# Minibinder edits against a DUF952 domain-containing protein

The target was a DUF952 domain-containing protein from Alphaproteobacteria.

Target sequence: MERAFVYKLLTEEEWQAAESVGHAASALDQADGYIHLSTRAQLAETARRHFSGRGRIRLLEFDSAVLAPLRWEPSRGGDIFPHLYGPLEIGKAQAGWWLEPDKDGAPGLPEDLQ

Starting minibinder sequence: SEEAERRLAERVERELRELFELALEQGGDRFSLEEAEGVLRWAVRNLVRRYGRDLEDRAEVAERILERLRERLEEIYEEARRRVAAR

Predicted structure:
Amino acid sequence: MERAFVYKLLTEEEWQAAESVGHAASALDQADGYIHLSTRAQLAETARRHFSGRGRIRLLEFDSAVLAPLRWEPSRGGDIFPHLYGPLEIGKAQAGWWLEPDKDGAPGLPEDLQ
Amino acid sequence: SEEAERRLAERVERELRELFELALEQGGDRFSLEEAEGVLRWAVRNLVRRYGRDLEDRAEVAERILERLRERLEEIYEEARRRVAAR
Repeated sequence: MERAFVYKLLTEEEWQAAESVGHAASALDQADGYIHLSTRAQLAETARRHFSGRGRIRLLEFDSAVLAPLRWEPSRGGDIFPHLYGPLEIGKAQAGWWLEPDKDGAPGLPEDLQ
Repeated sequence: SEEAERRLAERVERELRELFELALEQGGDRFSLEEAEGVLRWAVRNLVRRYGRDLEDRAEVAERILERLRERLEEIYEEARRRVAAR
């Protein structure tokens, strides 16, 4: 399984907060006690399921090698997701995009994301 | 209570040591003492919130635990390095 890159989705409000303090966390991250991340393969479903109807969404890409400590753990569905047990410093992102909602309100992934 | 705060602090330190060991296994020298300080601050905040719900002044408790562990940060970090190196 390719695990070279991991991704973070943030609402615009969450991104604005992250810009002010230098590290990012969603409400779910704060409730669960670790930072939820996605692989490239997990990104479309995560965006649709959890970020539909939220306006434009900030997407950040990280090299997984610069994030530690990172645990790969099963979720409720049994799929393995990357979880960061530390601060997600936005300055470590190697790329970022704004995702615009499609006609159904789901964030559209950019074509150059590969 | 003071005993509950002490038990929480011990749990936080134990979890912190595990996180440092994992981060050192993954990142080696890239996981520096500066990185470890960031993990410490994050871990104290999140673990006190999660496991200290019976305490009234959780923010003040978190600050006390953070300061105590910060004073020992280098010791804890270096012990984790030794443990990882011994594997």

All structures and changes in binding were predicted by computation, and none was checked by experiment.

## L22E, G27K and V39I

Together, L22E, G27K and V39I were expected to enhance affinity greatly over the starting binder, and this design became the baseline. On the binder's first helix, Leu22 had packed against target Pro69 and Arg71, whereas Glu22 formed a salt bridge with that arginine. Lys27 reached target Ala68, where glycine had made no steady contact, although its charge lay near target Lys92. Binder Gln26 also gained packing on target Pro69, while Ile39, on the second helix, only grazed the target, as valine had. Charge pairing and added packing plausibly shared the credit.

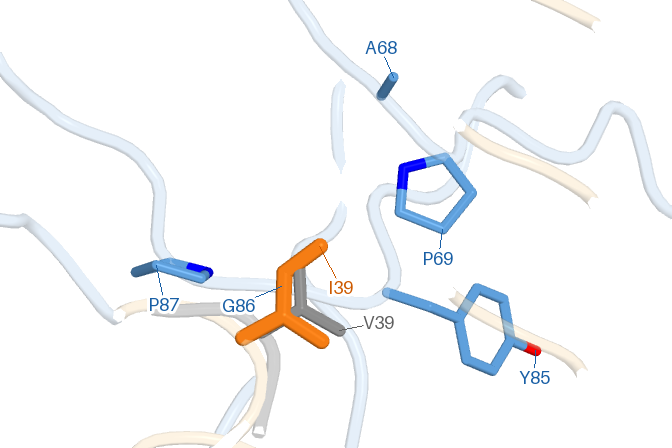
V39I beside target Ala68, Pro69, Tyr85, Gly86 and Pro87, with the old side chain gray, the new one orange and the target blue. Here and below, any dashes link polar atoms that lie close in one sampled model; some don't hold up in repeat predictions, and the text doesn't count them.

## K27V, E35A and R50K

A large reduction in affinity was expected from K27V, E35A and R50K. Val27 still packed on target Ala68, but the second helix lost polar links: Glu35's salt bridge with target Lys92 and Arg50's hydrogen bond to the backbone of target Asp32. These losses probably outweighed any relief of repulsion at binder position 27.

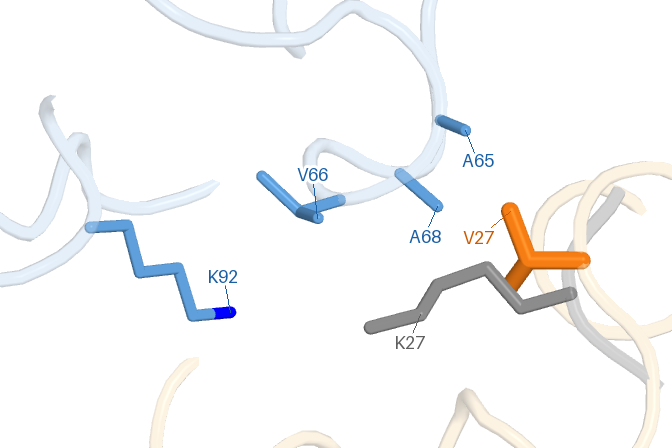
K27V with target Ala65, Val66, Ala68 and Lys92.

## K27L, N46V and R68E

Combining K27L, N46V and R68E was expected to reduce affinity sharply, and no reliable complex emerged. In the baseline, Lys27 packed on target Ala68, Asn46 only brushed the target, and Arg68, on the third helix, had no steady contact. The contacts did not reveal the cause.

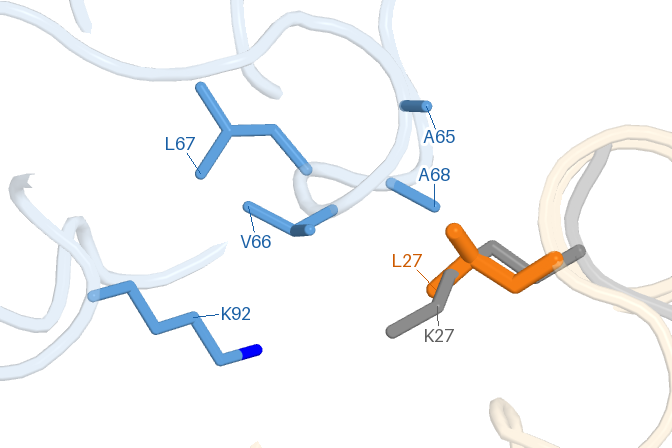
K27L with target Ala65, Val66, Leu67, Ala68 and Lys92.

## L19M, K27L and R45N

With L19M, K27L and R45N, affinity was expected to fall steeply. Leu19, on the first helix, had packed on target Pro69 and Tyr85, which the more flexible methionine scarcely reached. Asn45 lost a faint contact with target His23. New packing, by Leu27 on target Ala65 and binder Ile39 on target Pro87, apparently could not compensate.

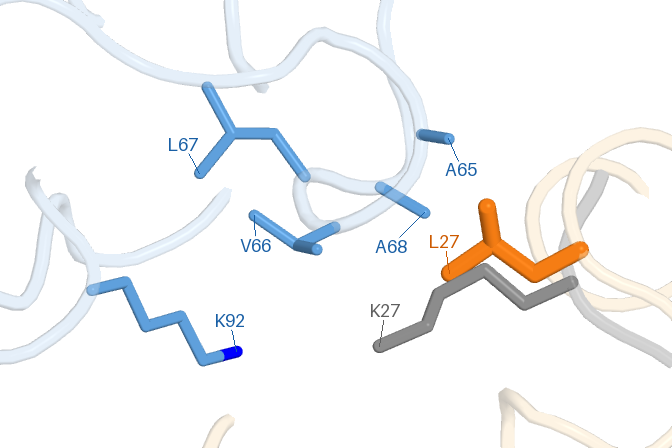
K27L near target Ala65, Val66, Leu67, Ala68 and Lys92.

## L19F, E35L and R50K

The edits L19F, E35L and R50K were expected to reduce affinity greatly. The binder could not be placed with confidence. Leu35 could not pair with target Lys92 as glutamate had, and phenylalanine may have been too bulky beside target Pro69 and Tyr85.

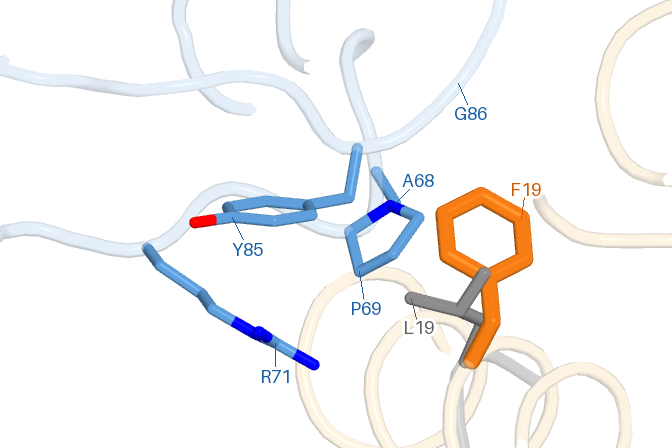
L19F overlaid on the baseline pose, with target Ala68, Pro69, Arg71, Tyr85 and Gly86.

## K27A, E35S and R50H

For K27A, E35S and R50H, the expectation was much lower affinity, with no dependable binding pose. The shorter side chains probably fell short of their predecessors' partners, target Ala68, Lys92 and Asp32 respectively.

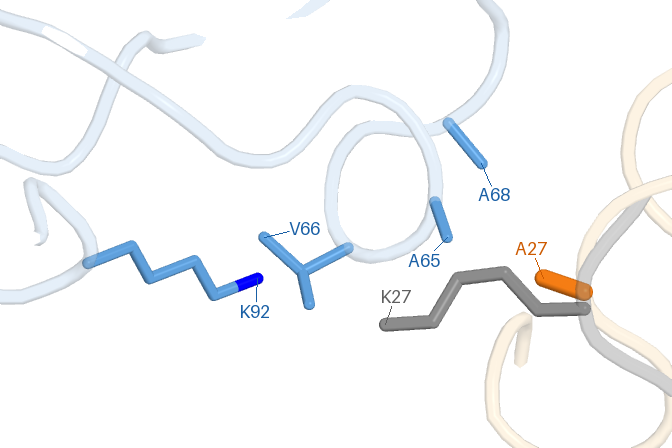
K27A with target Ala65, Val66, Ala68 and Lys92.

## E34R, N46V and R49N

The second-helix edits E34R, N46V and R49N were expected to enhance affinity, and all were carried into a new baseline. Glu34 had made no steady contact, but Arg34 formed a salt bridge with target Glu89, despite lying near target Lys92. Val46 packed on target Gly33, whose lack of a side chain lets a compact nonpolar group approach. Asn49 gave up a marginal contact with target Gln30. Binder Lys27 also gained packing and a backbone hydrogen bond with target Val66. Since N46V had appeared in an earlier losing design, its effect could not be judged apart from its companions.

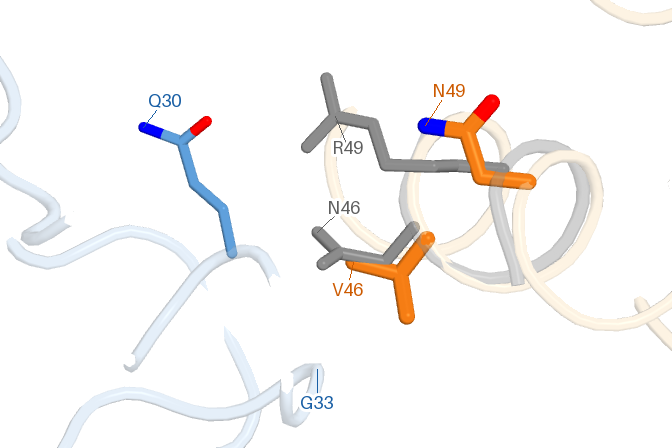
N46V and R49N with target Gln30 and Gly33.

## L24F, D54G and E56P

Affinity was expected to remain about the same after L24F, D54G and E56P, so the baseline was kept. Neither the first-helix position nor the two loop positions touched the target steadily, before or after. Binder Ala23 lost its packing on target Pro69, with little apparent cost.

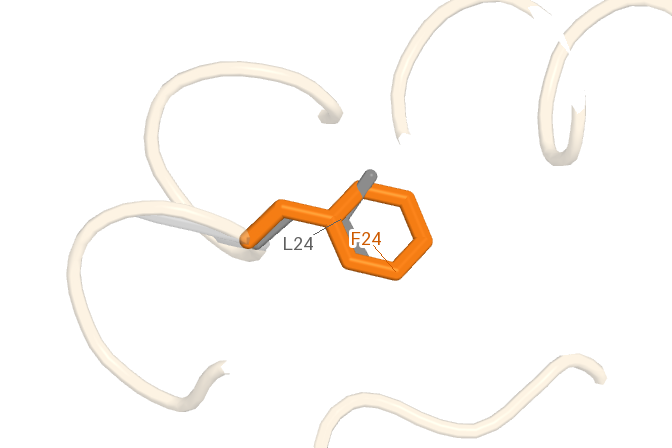
L24F, with no target residue near enough to be drawn.

## L19K, E22D and E35W

Introducing L19K, E22D and E35W was expected to reduce affinity severely and left the pose uncertain. Lys19 put a charge where leucine had packed on target Pro69 and Tyr85. Asp22 had less reach toward target Arg71, and Trp35 offered target Lys92 no negative charge.

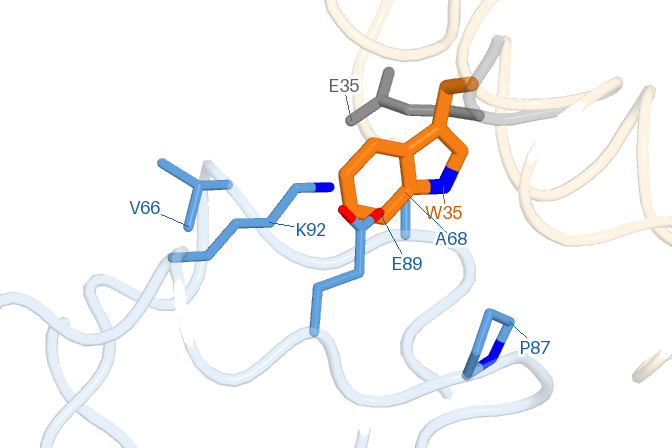
E35W overlaid on the baseline pose, with target Val66, Ala68, Pro87, Glu89 and Lys92.

## R34L, I39K and W42Q

R34L, I39K and W42Q were expected to lower affinity greatly, and gave no credible complex. Trp42, on the second helix, had spread its rings over target Gly33, Tyr85, Gly86 and Pro87, a surface glutamine was unlikely to cover. Lys39 brought charge to the same largely nonpolar patch, and Leu34 could not pair with target Glu89.

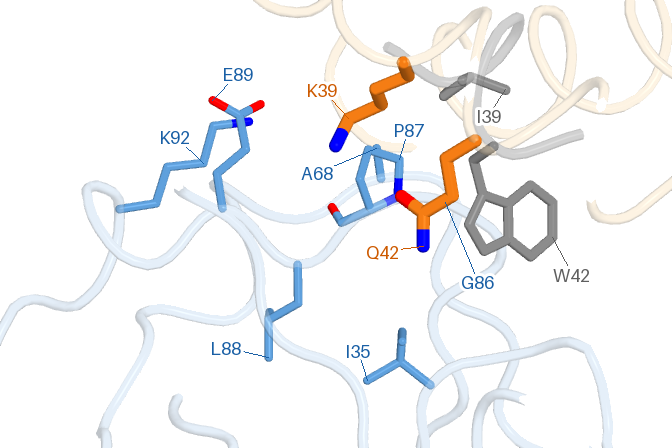
W42Q and I39K overlaid on the baseline pose, with target Ile35, Ala68, Gly86, Pro87, Leu88, Glu89 and Lys92.

## R34Q, E35Q and R50M

The design with R34Q, E35Q and R50M was expected to have far lower affinity and lacked a trustworthy pose. Neutral glutamines could not reproduce the salt bridges to target Glu89 and Lys92, nor could methionine donate Arg50's hydrogen bond to target Asp32.

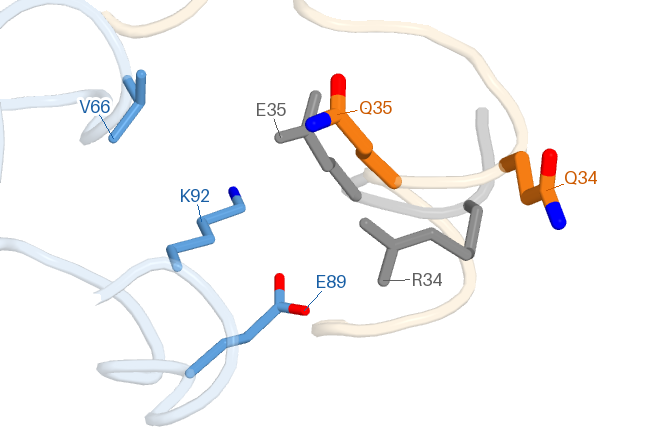
E35Q and R34Q overlaid on the baseline pose, with target Val66, Glu89 and Lys92.

## L19K, A23R and R50K

A steep drop in affinity was expected for L19K, A23R and R50K, and the binder's placement was unresolved. Leu19 and Ala23, a helical turn apart, had both packed on target Pro69. Long, positive side chains probably suited this nonpolar spot poorly, particularly with target Arg71 nearby.

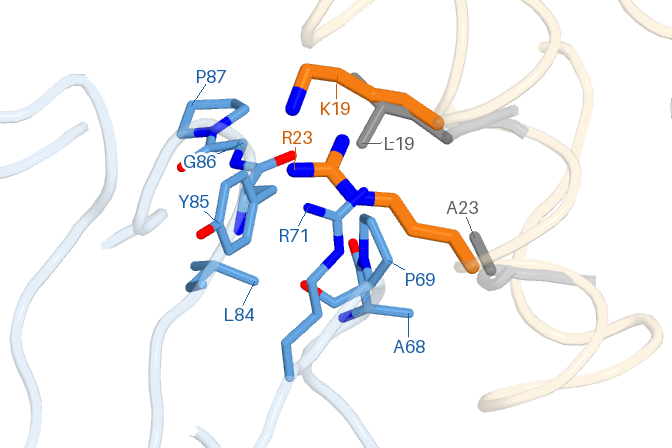
A23R and L19K overlaid on the baseline pose, with target Ala68, Pro69, Arg71 and Leu84 through Pro87.

## A23S, K27L and R34M

Jointly, A23S, K27L and R34M were expected to reduce affinity substantially. The polar Ser23 only skimmed target Ala68 and Pro69, where alanine had packed. Leu27 kept its packing but could not hydrogen-bond to the backbone of target Val66, and Met34 lost the salt bridge with target Glu89. Each loss may have contributed.

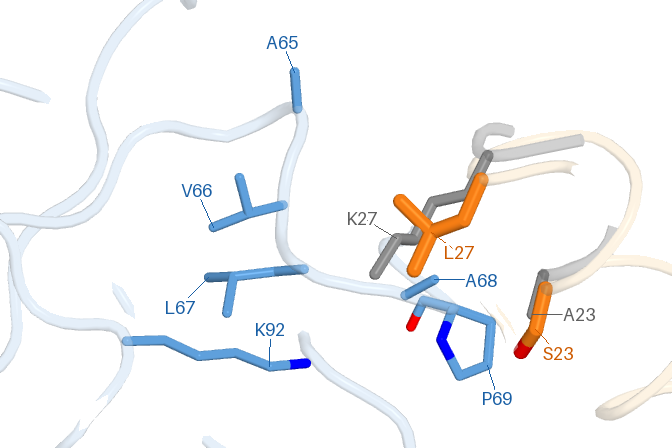
K27L and A23S with target Ala65 through Pro69 and Lys92.

## A23T, I39M and R45K

After A23T, I39M and R45K, affinity was expected to be much reduced. Met39 and binder Glu22 gained packing on target Pro69, but Thr23 and binder Leu19 lost it. Binder Lys27 lost its hold on target Val66, and Lys45 no longer brushed target Gln30. The added bulk may have shifted the first helix.

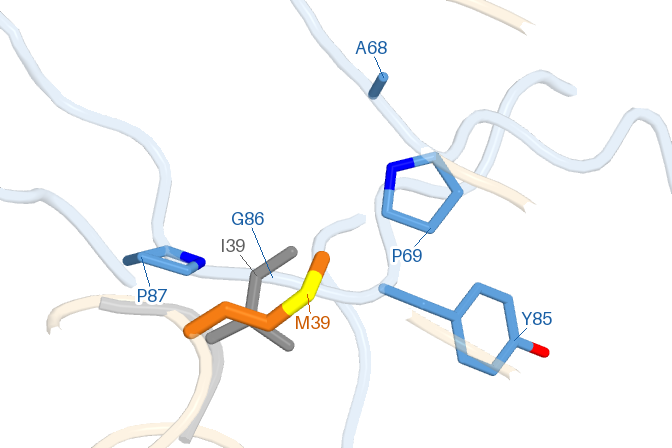
I39M with target Ala68, Pro69, Tyr85, Gly86 and Pro87.

## E22L, V46A and R50K

E22L, V46A and R50K were expected to reduce affinity, though not drastically. Leu22 packed on target Arg71, whose salt bridge passed to binder Glu15. Ala46 added packing on target Tyr34 and Tyr85. Lys50 left target Asp32 for a salt bridge with target Glu73 and a hydrogen bond to target Tyr85, near the like charge of Arg71. Meanwhile, binder Ala23, Gln26 and Lys27 lost contacts with target Ala68, Pro69 and Val66 respectively, suggesting a shifted pose that cost more than it gained.

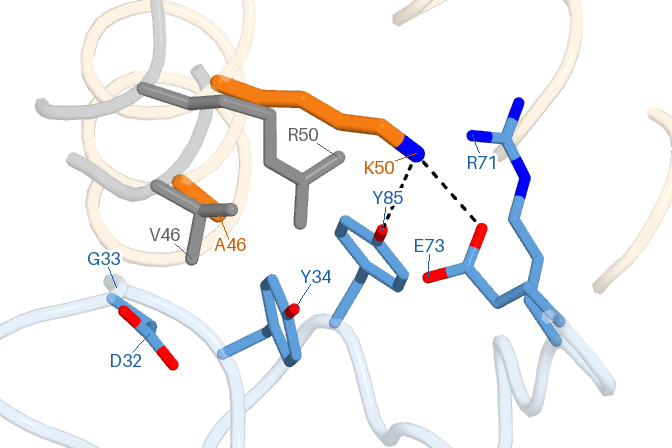
V46A and R50K, with the old binder overlaid on the new pose, beside target Asp32, Gly33, Tyr34, Arg71, Glu73 and Tyr85.

## E22D, A23D and R34I

The combination of E22D, A23D and R34I was expected to reduce affinity heavily and yielded no convincing pose. Asp23 placed a charge where alanine had rested on target Ala68 and Pro69. Asp22 may have been too short for target Arg71, and Ile34 had no charge for target Glu89.

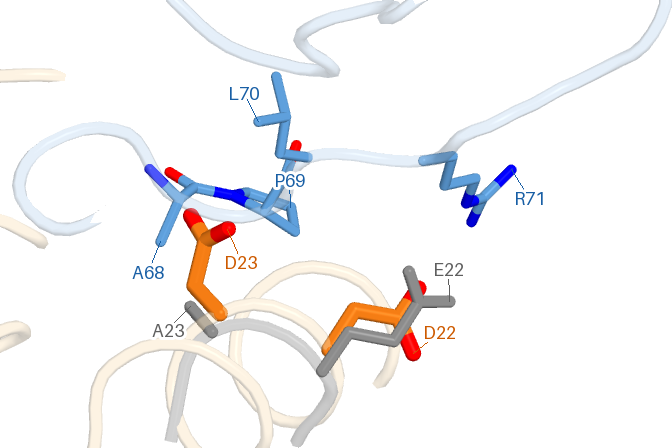
A23D and E22D overlaid on the baseline pose, with target Ala68, Pro69, Leu70 and Arg71.

## E22M, K27N and R45V

Far weaker affinity was expected with E22M, K27N and R45V, and the complex was poorly defined. Met22 could not form the salt bridge with target Arg71, and Asn27 probably lacked lysine's reach to target Val66. Arg45 had had only a fleeting contact to lose.

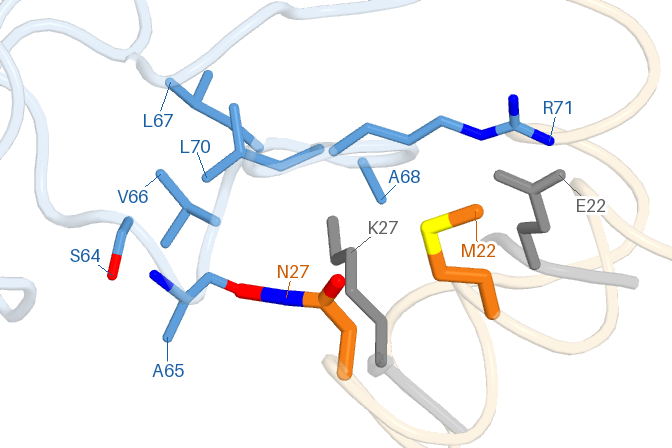
K27N and E22M with target Ser64 through Ala68, Leu70 and Arg71.

## A23Y, Q26W and K27F

Affinity was expected to decline greatly with A23Y, Q26W and K27F, which produced no reliable pose. Aromatic rings probably crowded the first helix against the target around Ala68 and Pro69. They also replaced Gln26 and Lys27, which had hydrogen-bonded to the backbone at target Leu70 and Val66.

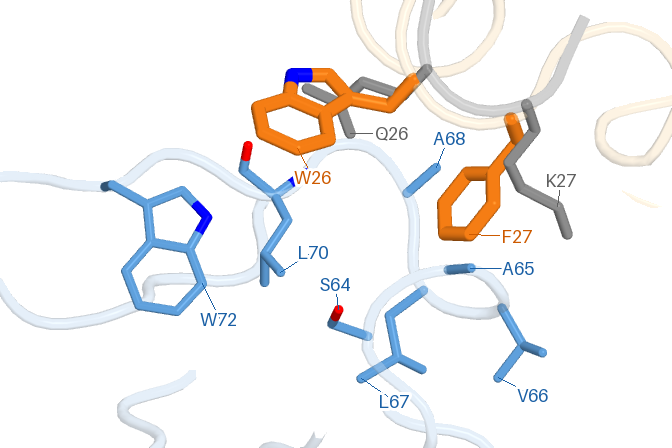
K27F and Q26W overlaid on the baseline pose, with target Ser64 through Ala68, Leu70 and Trp72.

## A23V, Q26F and R45Y

The edits A23V, Q26F and R45Y were expected to cause a large loss of affinity, leaving the binder's position in doubt. Phe26 had no side-chain group to hydrogen-bond with target Leu70, and branched valine may have fitted poorly against target Ala68 and Pro69. Tyr45 replaced only a peripheral contact.

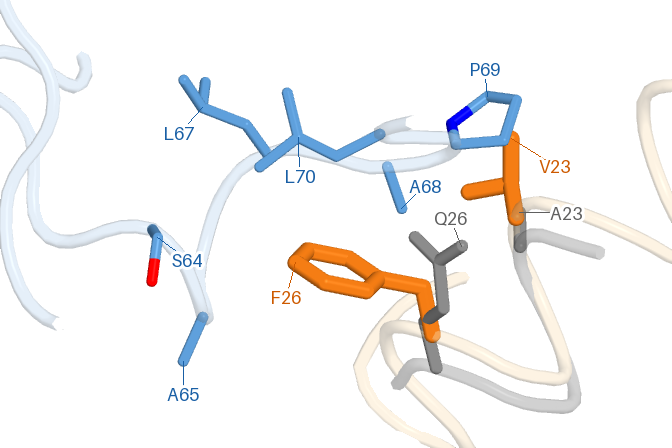
Q26F and A23V overlaid on the baseline pose, with target Ser64, Ala65 and Leu67 through Leu70.

## The final design and the target's preferences

The best design carried L22E, G27K, E34R, V39I, N46V and R49N. It was expected to have much higher affinity than the starting binder, and its interface was predicted with confidence.

Final sequence: SEEAERRLAERVERELRELFEEALEQKGDRFSLREAEGILRWAVRVLVNRYGRDLEDRAEVAERILERLRERLEEIYEEARRRVAAR

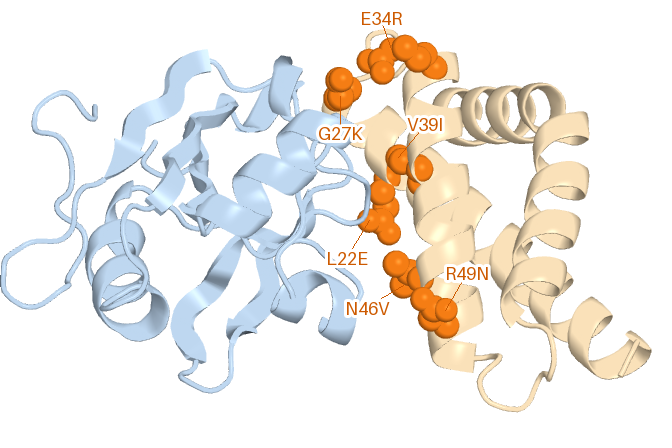
The final complex, with the target pale blue, the binder pale orange and side chains that differ from the start as orange spheres.

Because edits always came in groups, preferences at single positions remained inferences. The predictions favored a nonpolar center: binder Leu19 on target Pro69 and Tyr85, a small Ala23 on target Ala68 and Pro69, a broad Trp42 over target Tyr85 through Pro87, and a compact Val46 on target Gly33.

Around this center, they favored complementary charges, with binder Glu22, Arg34 and Glu35 facing target Arg71, Glu89 and Lys92 respectively. They also favored long hydrogen-bonding side chains, with binder Gln26, Lys27 and Arg50 reaching the target backbone at Leu70, Val66 and Asp32. They disfavored designs that put charge or extra bulk at binder positions 19 and 23, removed the tryptophan, neutralized the salt bridges, or traded the backbone hydrogen bonds for hydrophobic packing.